# Antibody Fv designs against NrdH-redoxin

The target is NrdH-redoxin from Gammaproteobacteria: MTPTLTVLSRPDCELCEYLGLALQQHLQGRAALVWRDVDEREDWQRRYGLKIPVVLDANGLVVMSGTFDAARLPPALR

The starting Fv, with its heavy chain (HC) and light chain (LC) each numbered sequentially: VH: QVQLVQSGAEVKKPGASVKVSCKASGYSLFNHLMHWVRQAPGQRPEWMGWILTDQDVKKYSQKFQDRVNLTRDTSASTVFMELINLRFEDTAIYYCIRLRGHPPWGQGTLVTVSS VL: EIVLTQSPLSLPVTLGQPASISCRSSQDVKNFNGINNLNWFQQRPGQSPRRLIYKASNRASGVPDRFSGSGSGTDFTLRISRVEAEDIGVYYCMQSKNLILTFGQGTRLEIK

Predicted complex (target, then binder):
């Protein structure tokens, strides 16, 4: 069973691409990355629109934002 | 509106080093990624690397990794590109780039390597 | 390394006529996030390059609508529907997949 992490981003966000690359390299398939546009939902836009990239867990809780930090991942994914 | 303003032209001898600055003029820019490229006369632009403006994360082109150093001064909204052990073929215009910028390219800094 | 190959390298065009520039990539320029990382830049004589198109088909702010980009897979095209005198310059495609930039050779557009 592969856990899912959601990456809130925008299509032309270079910092988001950096974070996604760092996650992909670290995780190596141990979690699936689901990319969502922060503007899809008003609550996301309000909370995260100026803070992207933002990584959410399956429960919608923030795991990390801005830059990659393996210590912020759930213990099974560190 | 943000402009990228680079330091002035430089003339250097082979074996010297050069440090080019790139300052965001206007509003301060946080959480951005700044690329550096150079363009030798009559040639296509050539990527040298990038640096995050407010964290010590960077990536260098394999061609330049032994000679380039990218640094930043976040409080001054400024990034720097240093190229060491200059050769004649390093004569080029050096640009900083923020791909989302308007305009995305700095004005360029001519570095001339001559004896 | 992703290599971009432009054609033609020299493009003389009659004022008011369309122009078309091809860019072929050695690899798919889509990132794992589905973004086409293909850009077009214009470099007028003596000036810094100016972005025309990003993500293959989106016009940058302030770019006239006579410029358009298209393409899929590894083949991309920049079109100018009606060439004007101010369009003289060199046009580059550039890819930014995985935050590594490579440029095409450039296409010199001149009014004949």
């Amino acid at each position: 069973m592969t856990p899912t992490l959601t990456v809130l981003s925008r299509p032309d966000c270079e910092l988001c691409e950096y974070l996604g690359l760092a996650l992909q390299q670290h995780l190596q398939g141990r979690a699936a990355l689901v990319w969502r546009d922060v503007d899809e939902r008003e609550d996301w836009q309000r909370r995260y629109g100026l803070k992207i990239p933002v990584v959410l867990d399956a429960n919608g809780l923030v795991v990390m934002s801005g830059t990659f930090d393996a210590a912020r991942l759930p213990p099974a994914l560190r | 509106q943000v402009q990228l303003v680079q330091s002035g032209a430089e003339v250097k001898k082979p074996g010297a080093s050069v440090k080019v600055s790139c300052k965001a003029s206007g509003y301060s820019l946080f959480n951005h990624l700044m690329h550096w490229v150079r363009q030798a006369p009559g040639q296509r632009p050539e990527w040298m690397g990038w640096i995050l403006t407010d964290q010590d994360v960077k990536k260098y082109s394999q061609k330049f990794q032994d000679r380039v150093n990218l640094t930043r001064d976040t409080s001054a909204s400024t990034v720097f590109m240093e190229l060491i052990n200059l050769r004649f073929e390093d004569t080029a215009i050096y640009y900083c780039i923020r791909l989302r910028g308007h305009p995305p390219w700095g004005q360029g800094t001519l570095v001339t390597v001559s004896s | 390394e992703i290599v971009l190959t432009q054609s033609p390298l020299s493009l003389p065009v009659t004022l008011g006529q369309p122009a078309s520039i091809s860019c072929r990539s050695s690899q798919d320029v889509k990132n794992f996030n589905g973004i086409n990382n293909l850009n077009w830049f214009q470099q007028r004589p003596g000036q810094s390059p100016r972005r025309l198109i990003y993500k293959a088909s989106n016009r940058a702010s302030g770019v006239p609508d006579r410029f358009s980009g298209s393409g899929s897979g590894t083949d991309f095209t920049l079109r100018i529907s009606r060439v004007e005198a101010e369009d003289i310059g060199v046009y580059y495609c550039m890819q930014s997949k995985n935050l590594i930039l490579t440029f095409g050779q450039g296409t010199r557009l001149e009014i004949k």

Nothing here has been tested at the bench, so every structure and every effect on binding is a model's prediction.

## Design 1: HC N31M

If HC N31M is introduced, the predicted verdict for binding is no real change. In CDR-H1, both asparagine and methionine rest against the target's L15. The greasier side chain finds no additional partner, and the starting design remains the reference.

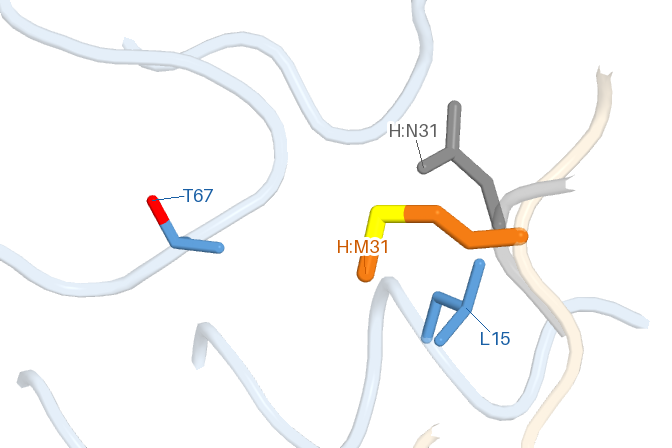
HC N31M beside target L15 and T67, with the old side chain in gray, the new one in orange and target residues in blue. Dashes in these pictures mark polar contacts in a single prediction; the text follows the consensus of the predictions, so the two can differ.

## Design 2: HC L52E and LC I35M

The summary for HC L52E with LC I35M is a predicted setback. In CDR-H2, leucine lies against target Y18, whereas glutamate only grazes target T67, and HC Q55 loses its hydrogen bond to T67. In CDR-L1, methionine keeps isoleucine's contact with target P11.

LC Y54 gains contacts with target P11 and D12, and LC K55 forms a salt bridge to target E17, but these do not compensate. An acid may suit the aromatic surface poorly, though either change could be responsible. Neither is kept.

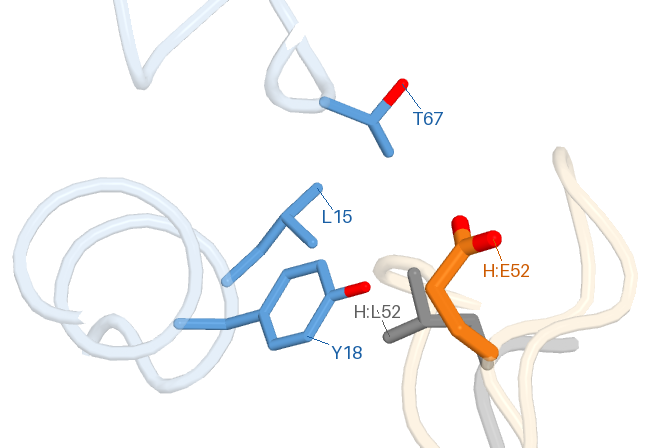
HC L52E with target L15, Y18 and T67.

## Design 3: HC H35K and HC Q55H

Assuming the binder acquires HC H35K and HC Q55H, the modelled complex is about as stable as before. Lysine turns a hydrogen bond with target E14 into a salt bridge, while histidine stays against target T67 without glutamine's hydrogen bond. HC L52 also leaves target Y18, and LC L99 leaves target E14. Gains and losses may cancel, and the reference stands.

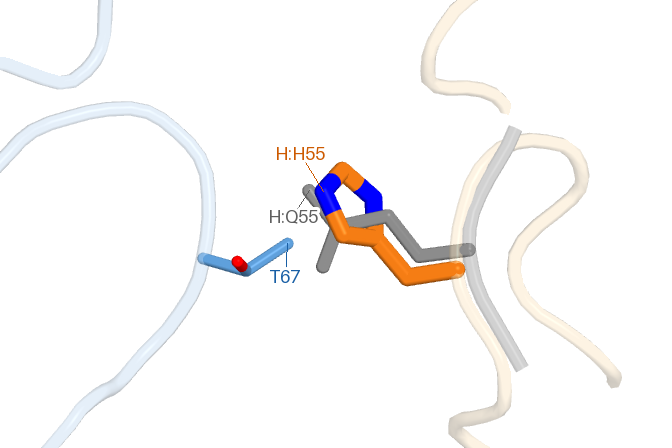
HC Q55H next to target T67.

## Design 4: HC L33H

Swapping in HC L33H is expected to leave the Fv a much weaker binder. Leucine at this CDR-H1 position sits against target E14. The histidine variant has no reliable placement on the target, so its contacts cannot be read. A polar ring may be a poor substitute for hydrocarbon here. Leucine stays.

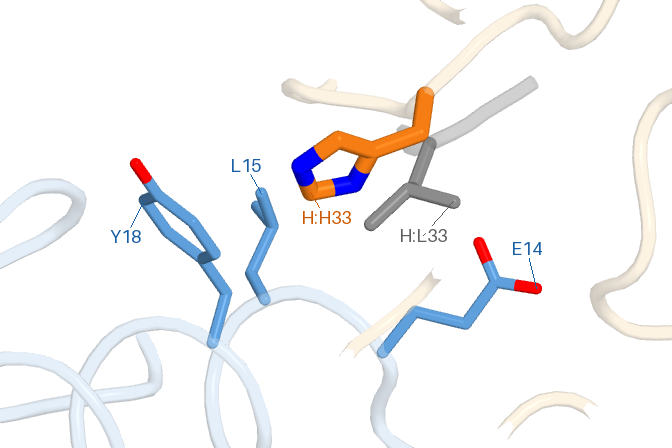
HC L33H with target E14, L15 and Y18.

## Design 5: HC L33I

With HC L33I, predicted binding holds steady. Isoleucine preserves the contact with target E14, although HC R100 no longer leans on target D12. The position appears to tolerate a differently branched nonpolar side chain, but the change brings no benefit and is not adopted.

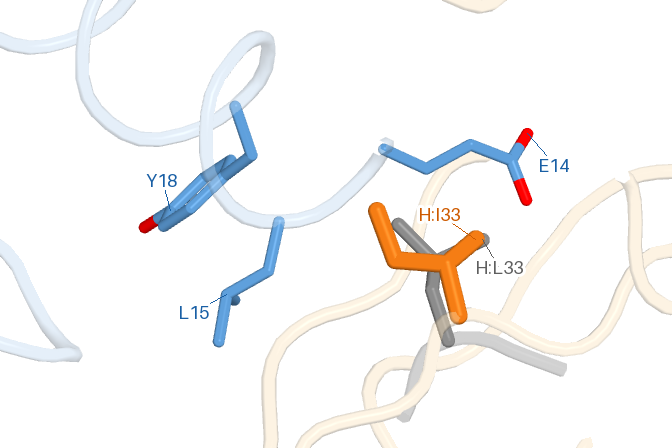
HC L33I shown against target E14, L15 and Y18.

## Design 6: LC N33M

If LC N33M is introduced, the computed verdict is an improvement. Asparagine in CDR-L1 touches target W35, while methionine settles against target R10, and the neighboring LC F32 picks up target C16. A flexible, nonpolar side chain plausibly fits this surface better than a short amide. This design becomes the reference.

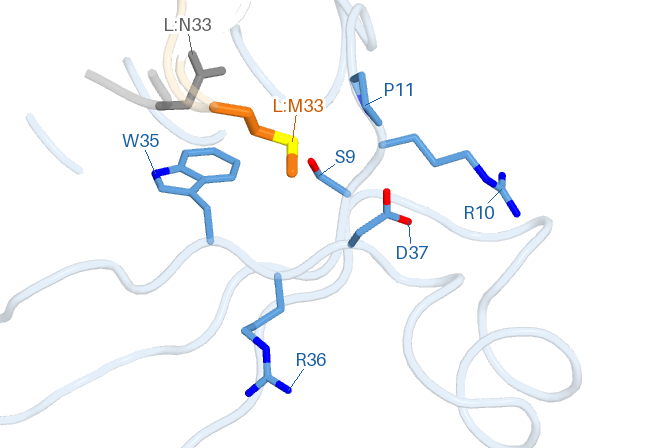
LC N33M among target S9, R10, P11, W35, R36 and D37.

## Design 7: LC N37Y

For LC N37Y, the prediction is a setback. Asparagine has no consistent contact with the target, and tyrosine reaches far enough to hydrogen-bond to the backbone of target D12. However, LC F32 loses target C16. The large ring may disturb the fit of CDR-L1 by more than the new bond is worth, and the change is dropped.

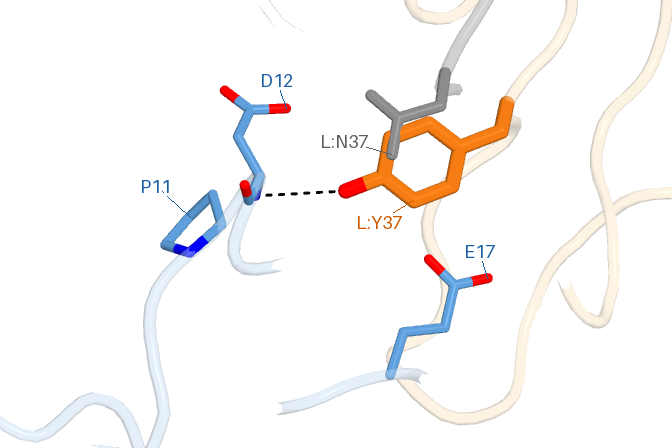
LC N37Y near target P11, D12 and E17.

## Design 8: LC F32I

Once the binder acquires LC F32I, the complex is predicted to be more stable. Phenylalanine lies against target C16, E17 and W35. Isoleucine keeps W35, meets G20, L21 and Q24 on the target helix, and forms a backbone hydrogen bond to W35.

Its neighbors benefit too: LC N31 rests against target E17 and hydrogen-bonds to it, and LC M33 reaches target C16. The smaller, branched side chain seems to let the whole loop sit more snugly. LC F32I joins LC N33M in the reference.

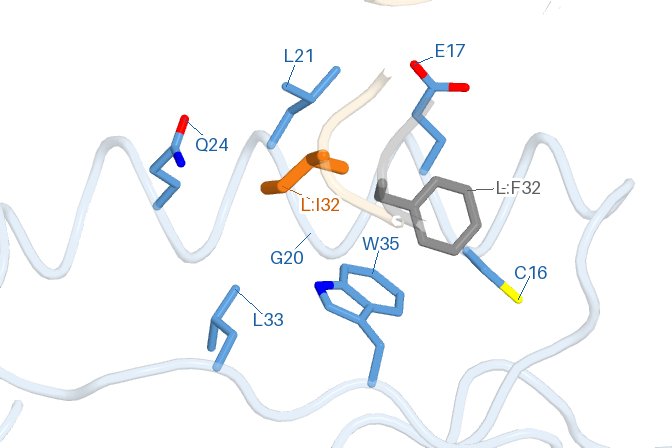
LC F32I with target C16, E17, G20, L21, Q24, L33 and W35.

## Design 9: LC M33K

Swapping in LC M33K leaves a far weaker binder in the model. In the reference, methionine now nestles among target P11, C16, E17 and W35. Lysine retains W35 and hydrogen-bonds to target S9 and the backbone of R10, but gives up the rest. These bonds probably cannot repay the lost packing and the cost of putting a charge in a largely nonpolar site. Methionine is retained.

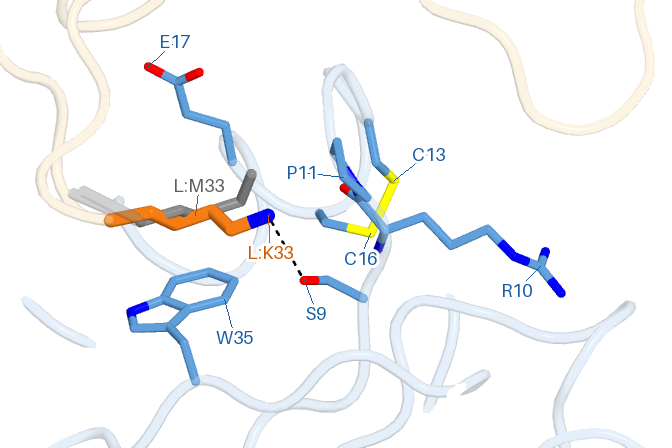
LC M33K surrounded by target S9, R10, P11, C13, C16, E17 and W35.

## Design 10: LC K97R

With LC K97R, computed binding is essentially unchanged. Lysine and arginine at this CDR-L3 position both only brush target E17, so exchanging one positive side chain for another alters little. The reference keeps lysine.

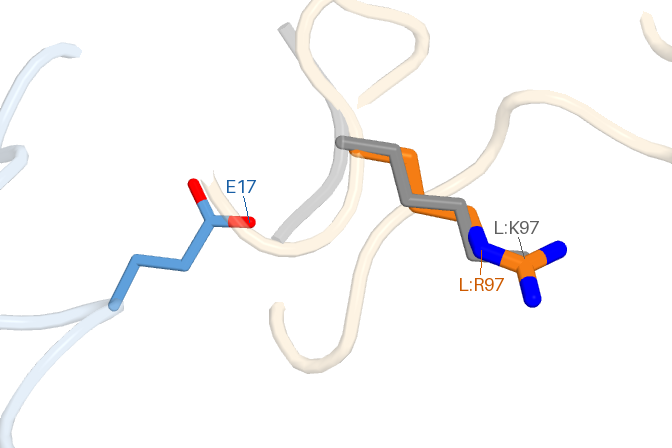
LC K97R and target E17.

## Design 11: LC N98V and LC L99Y

If LC N98V and LC L99Y are introduced together, the predicted verdict is severe impairment. In the reference, LC N98 makes a backbone hydrogen bond to target E17 and touches L21, while LC L99 fits against target E14, E17 and Y18.

No dependable complex emerges for the variant. Tyrosine could crowd the helix, or valine could reshape CDR-L3, and the two effects cannot be separated. Both changes are discarded.

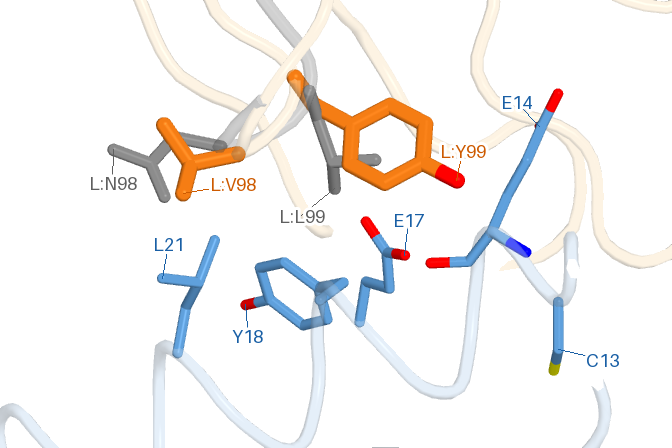
LC N98V and LC L99Y with target C13, E14, E17, Y18 and L21.

## Design 12: LC N31D

In summary, LC N31D is a modelled setback. Asparagine hydrogen-bonds to target E17. Aspartate still lies against E17, but replaces that bond with a close approach of negative charges, and LC M33 loses target P11. Since the side chains are nearly the same shape, repulsion and the missing hydrogen-bond donor are the likely causes. Asparagine stays.

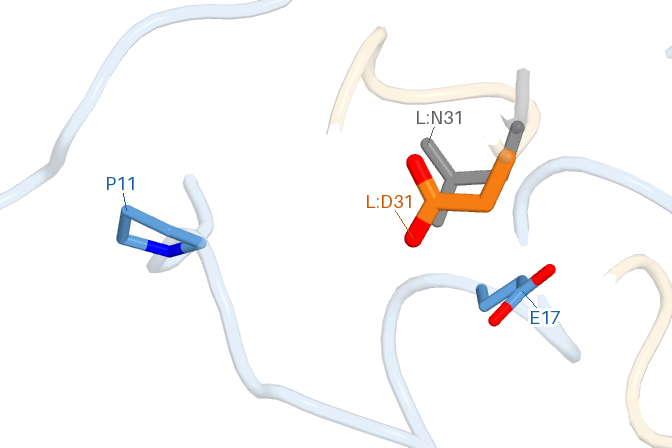
LC N31D beside target P11 and E17.

## Design 13: LC N31E and LC S96L

Assuming the binder takes on LC N31E and LC S96L, the complex is expected to be much less stable. Glutamate loses asparagine's hydrogen bond and packing with target E17 and brings a like charge close to it. In CDR-L3, serine skims target E17, and leucine only skims E14 and E17.

LC I32 pulls away from target G20 and L21, and HC L99 from target E14, while LC M33 gains target D37 and LC K55 gains target D12. Repulsion would agree with the aspartate result, though leucine may contribute. Neither change carries forward.

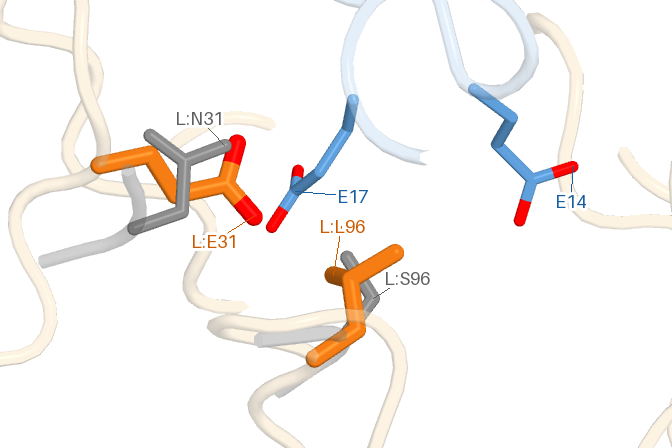
LC N31E and LC S96L near target E14 and E17.

## Design 14: HC L99V

Swapping in HC L99V gives a binder predicted to be about equally good. The shorter valine in CDR-H3 hardly reaches target E14, which leucine sits against, and HC Q55 loses target T67. HC R100 may make up the difference by contacting E14 and forming a salt bridge with target E17. The reference is unchanged.

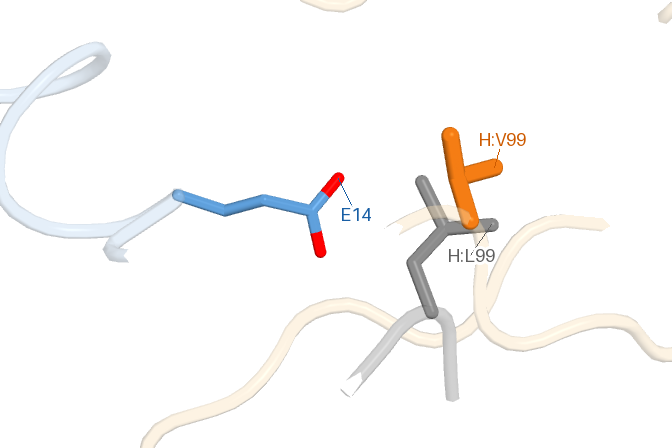
HC L99V next to target E14.

## Design 15: HC L33F and HC R100H

With HC L33F and HC R100H, predicted binding improves. Phenylalanine extends leucine's contact with target E14 to L15 and Y18. In CDR-H3, histidine rests against target D12 and E14, where arginine only grazes D12. HC Q55 lets go of target T67, and HC V57 of target Y18.

Both rings appear to cover the start of the helix and the preceding loop more fully, although neither can be credited alone. Both enter the reference.

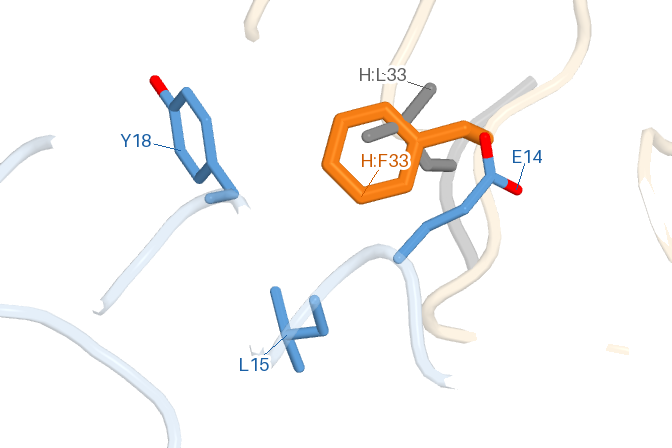
HC L33F against target E14, L15 and Y18.

## Design 16: HC F33Y

If HC F33Y is introduced, the computed verdict is a large impairment. Phenylalanine fits against target E14, L15 and Y18, but adding a hydroxyl leaves the model unable to settle on a complex. The site may lack room or a partner for that group. Together with the histidine result, this suggests a preference for pure hydrocarbon. Phenylalanine stays.

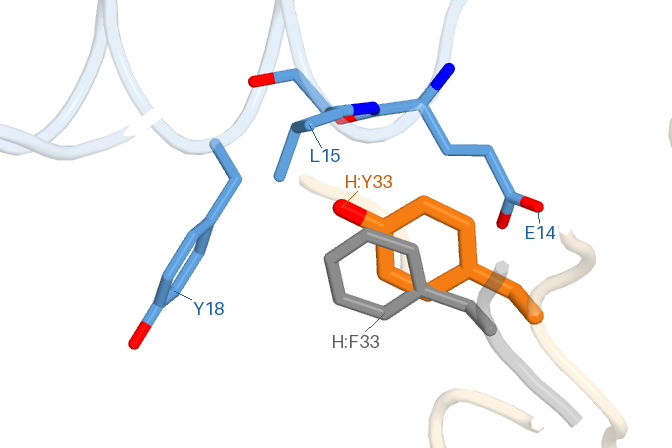
HC F33Y laid onto the reference's pose, with target E14, L15 and Y18.

## Design 17: HC F33W and LC N31R

The summary for HC F33W with LC N31R is a major predicted setback. The changes replace the phenylalanine against target E14, L15 and Y18 and the asparagine bonded to target E17, and the variant has no trustworthy binding pose. Tryptophan may be too bulky, and arginine may be too long despite its complementary charge. The cause is unresolved, and neither is kept.

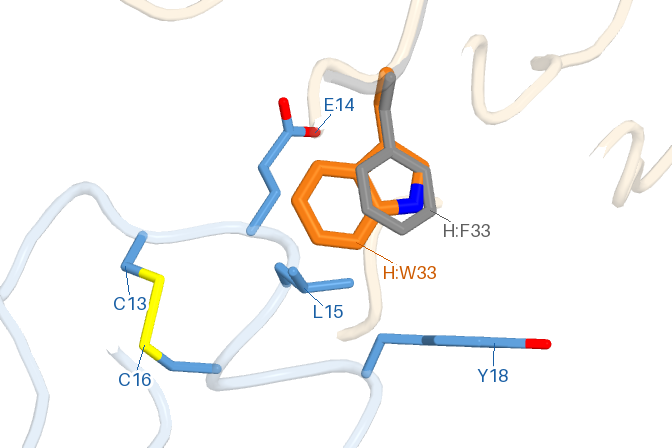
HC F33W laid onto the reference's pose, with target C13, E14, L15, C16 and Y18.

## Design 18: HC L52R

Should the binder acquire HC L52R, the modelled complex is roughly as stable as before. Leucine lies against target L15 and Y18, while arginine makes only glancing contact with them. This packing therefore seems dispensable, and its loss alone may not explain the earlier result with HC L52E and LC I35M. The reference keeps leucine.

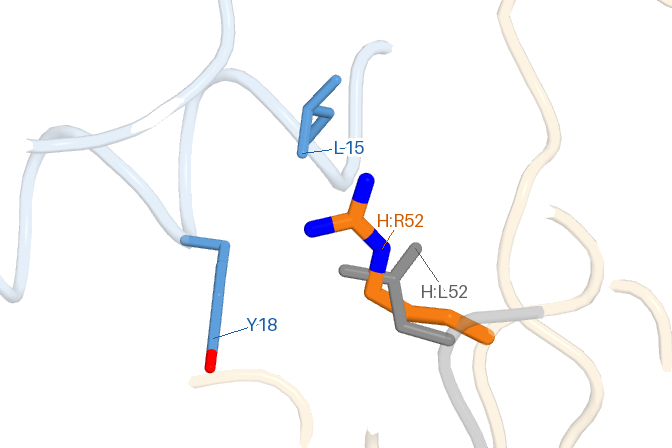
HC L52R beside target L15 and Y18.

## What the predictions favor

The best design carries HC L33F, HC R100H, LC F32I and LC N33M. It is predicted to bind far better than the starting Fv, with a confidently modelled interface.

Its sequence is: VH: QVQLVQSGAEVKKPGASVKVSCKASGYSLFNHFMHWVRQAPGQRPEWMGWILTDQDVKKYSQKFQDRVNLTRDTSASTVFMELINLRFEDTAIYYCIRLHGHPPWGQGTLVTVSS VL: EIVLTQSPLSLPVTLGQPASISCRSSQDVKNIMGINNLNWFQQRPGQSPRRLIYKASNRASGVPDRFSGSGSGTDFTLRISRVEAEDIGVYYCMQSKNLILTFGQGTRLEIK

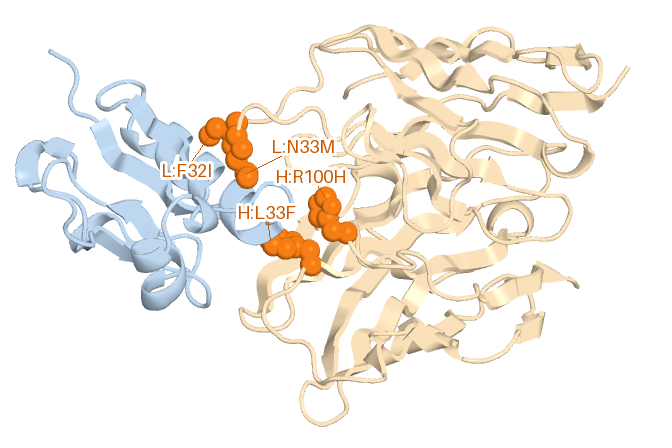
The final complex, with the target in pale blue, the binder in pale orange and side chains that differ from the start as orange spheres.

The interface centers on the target helix from E14 to Q24, flanked by P11, D12 and W35. On the light chain, the predictions favor a compact, branched hydrophobe at LC 32, against target G20, L21, Q24 and W35, and methionine at LC 33, against target P11, C16 and W35. Target E17 is best met by the neutral amide of LC N31 and the backbone of LC N98, with LC L99 alongside.

On the heavy chain, they favor a hydrocarbon side chain at HC 33, with phenylalanine spanning target E14, L15 and Y18 when paired with histidine at HC 100 over D12 and E14. HC H35 hydrogen-bonds to target E14, and HC W50 lies against target Y18. HC 31, HC 52, HC 99 and LC 97 each tolerate a substitution without gaining from it.

The predictions argue against acids at LC 31, lysine at LC 33, tyrosine at LC 37 and polar rings at HC 33, and for caution when altering LC 98 and LC 99 together. Although the site is acidic, the designs that add salt bridges show no net gain. The models favor closely fitting, mostly nonpolar side chains, and hydrogen bonds that leave this packing intact.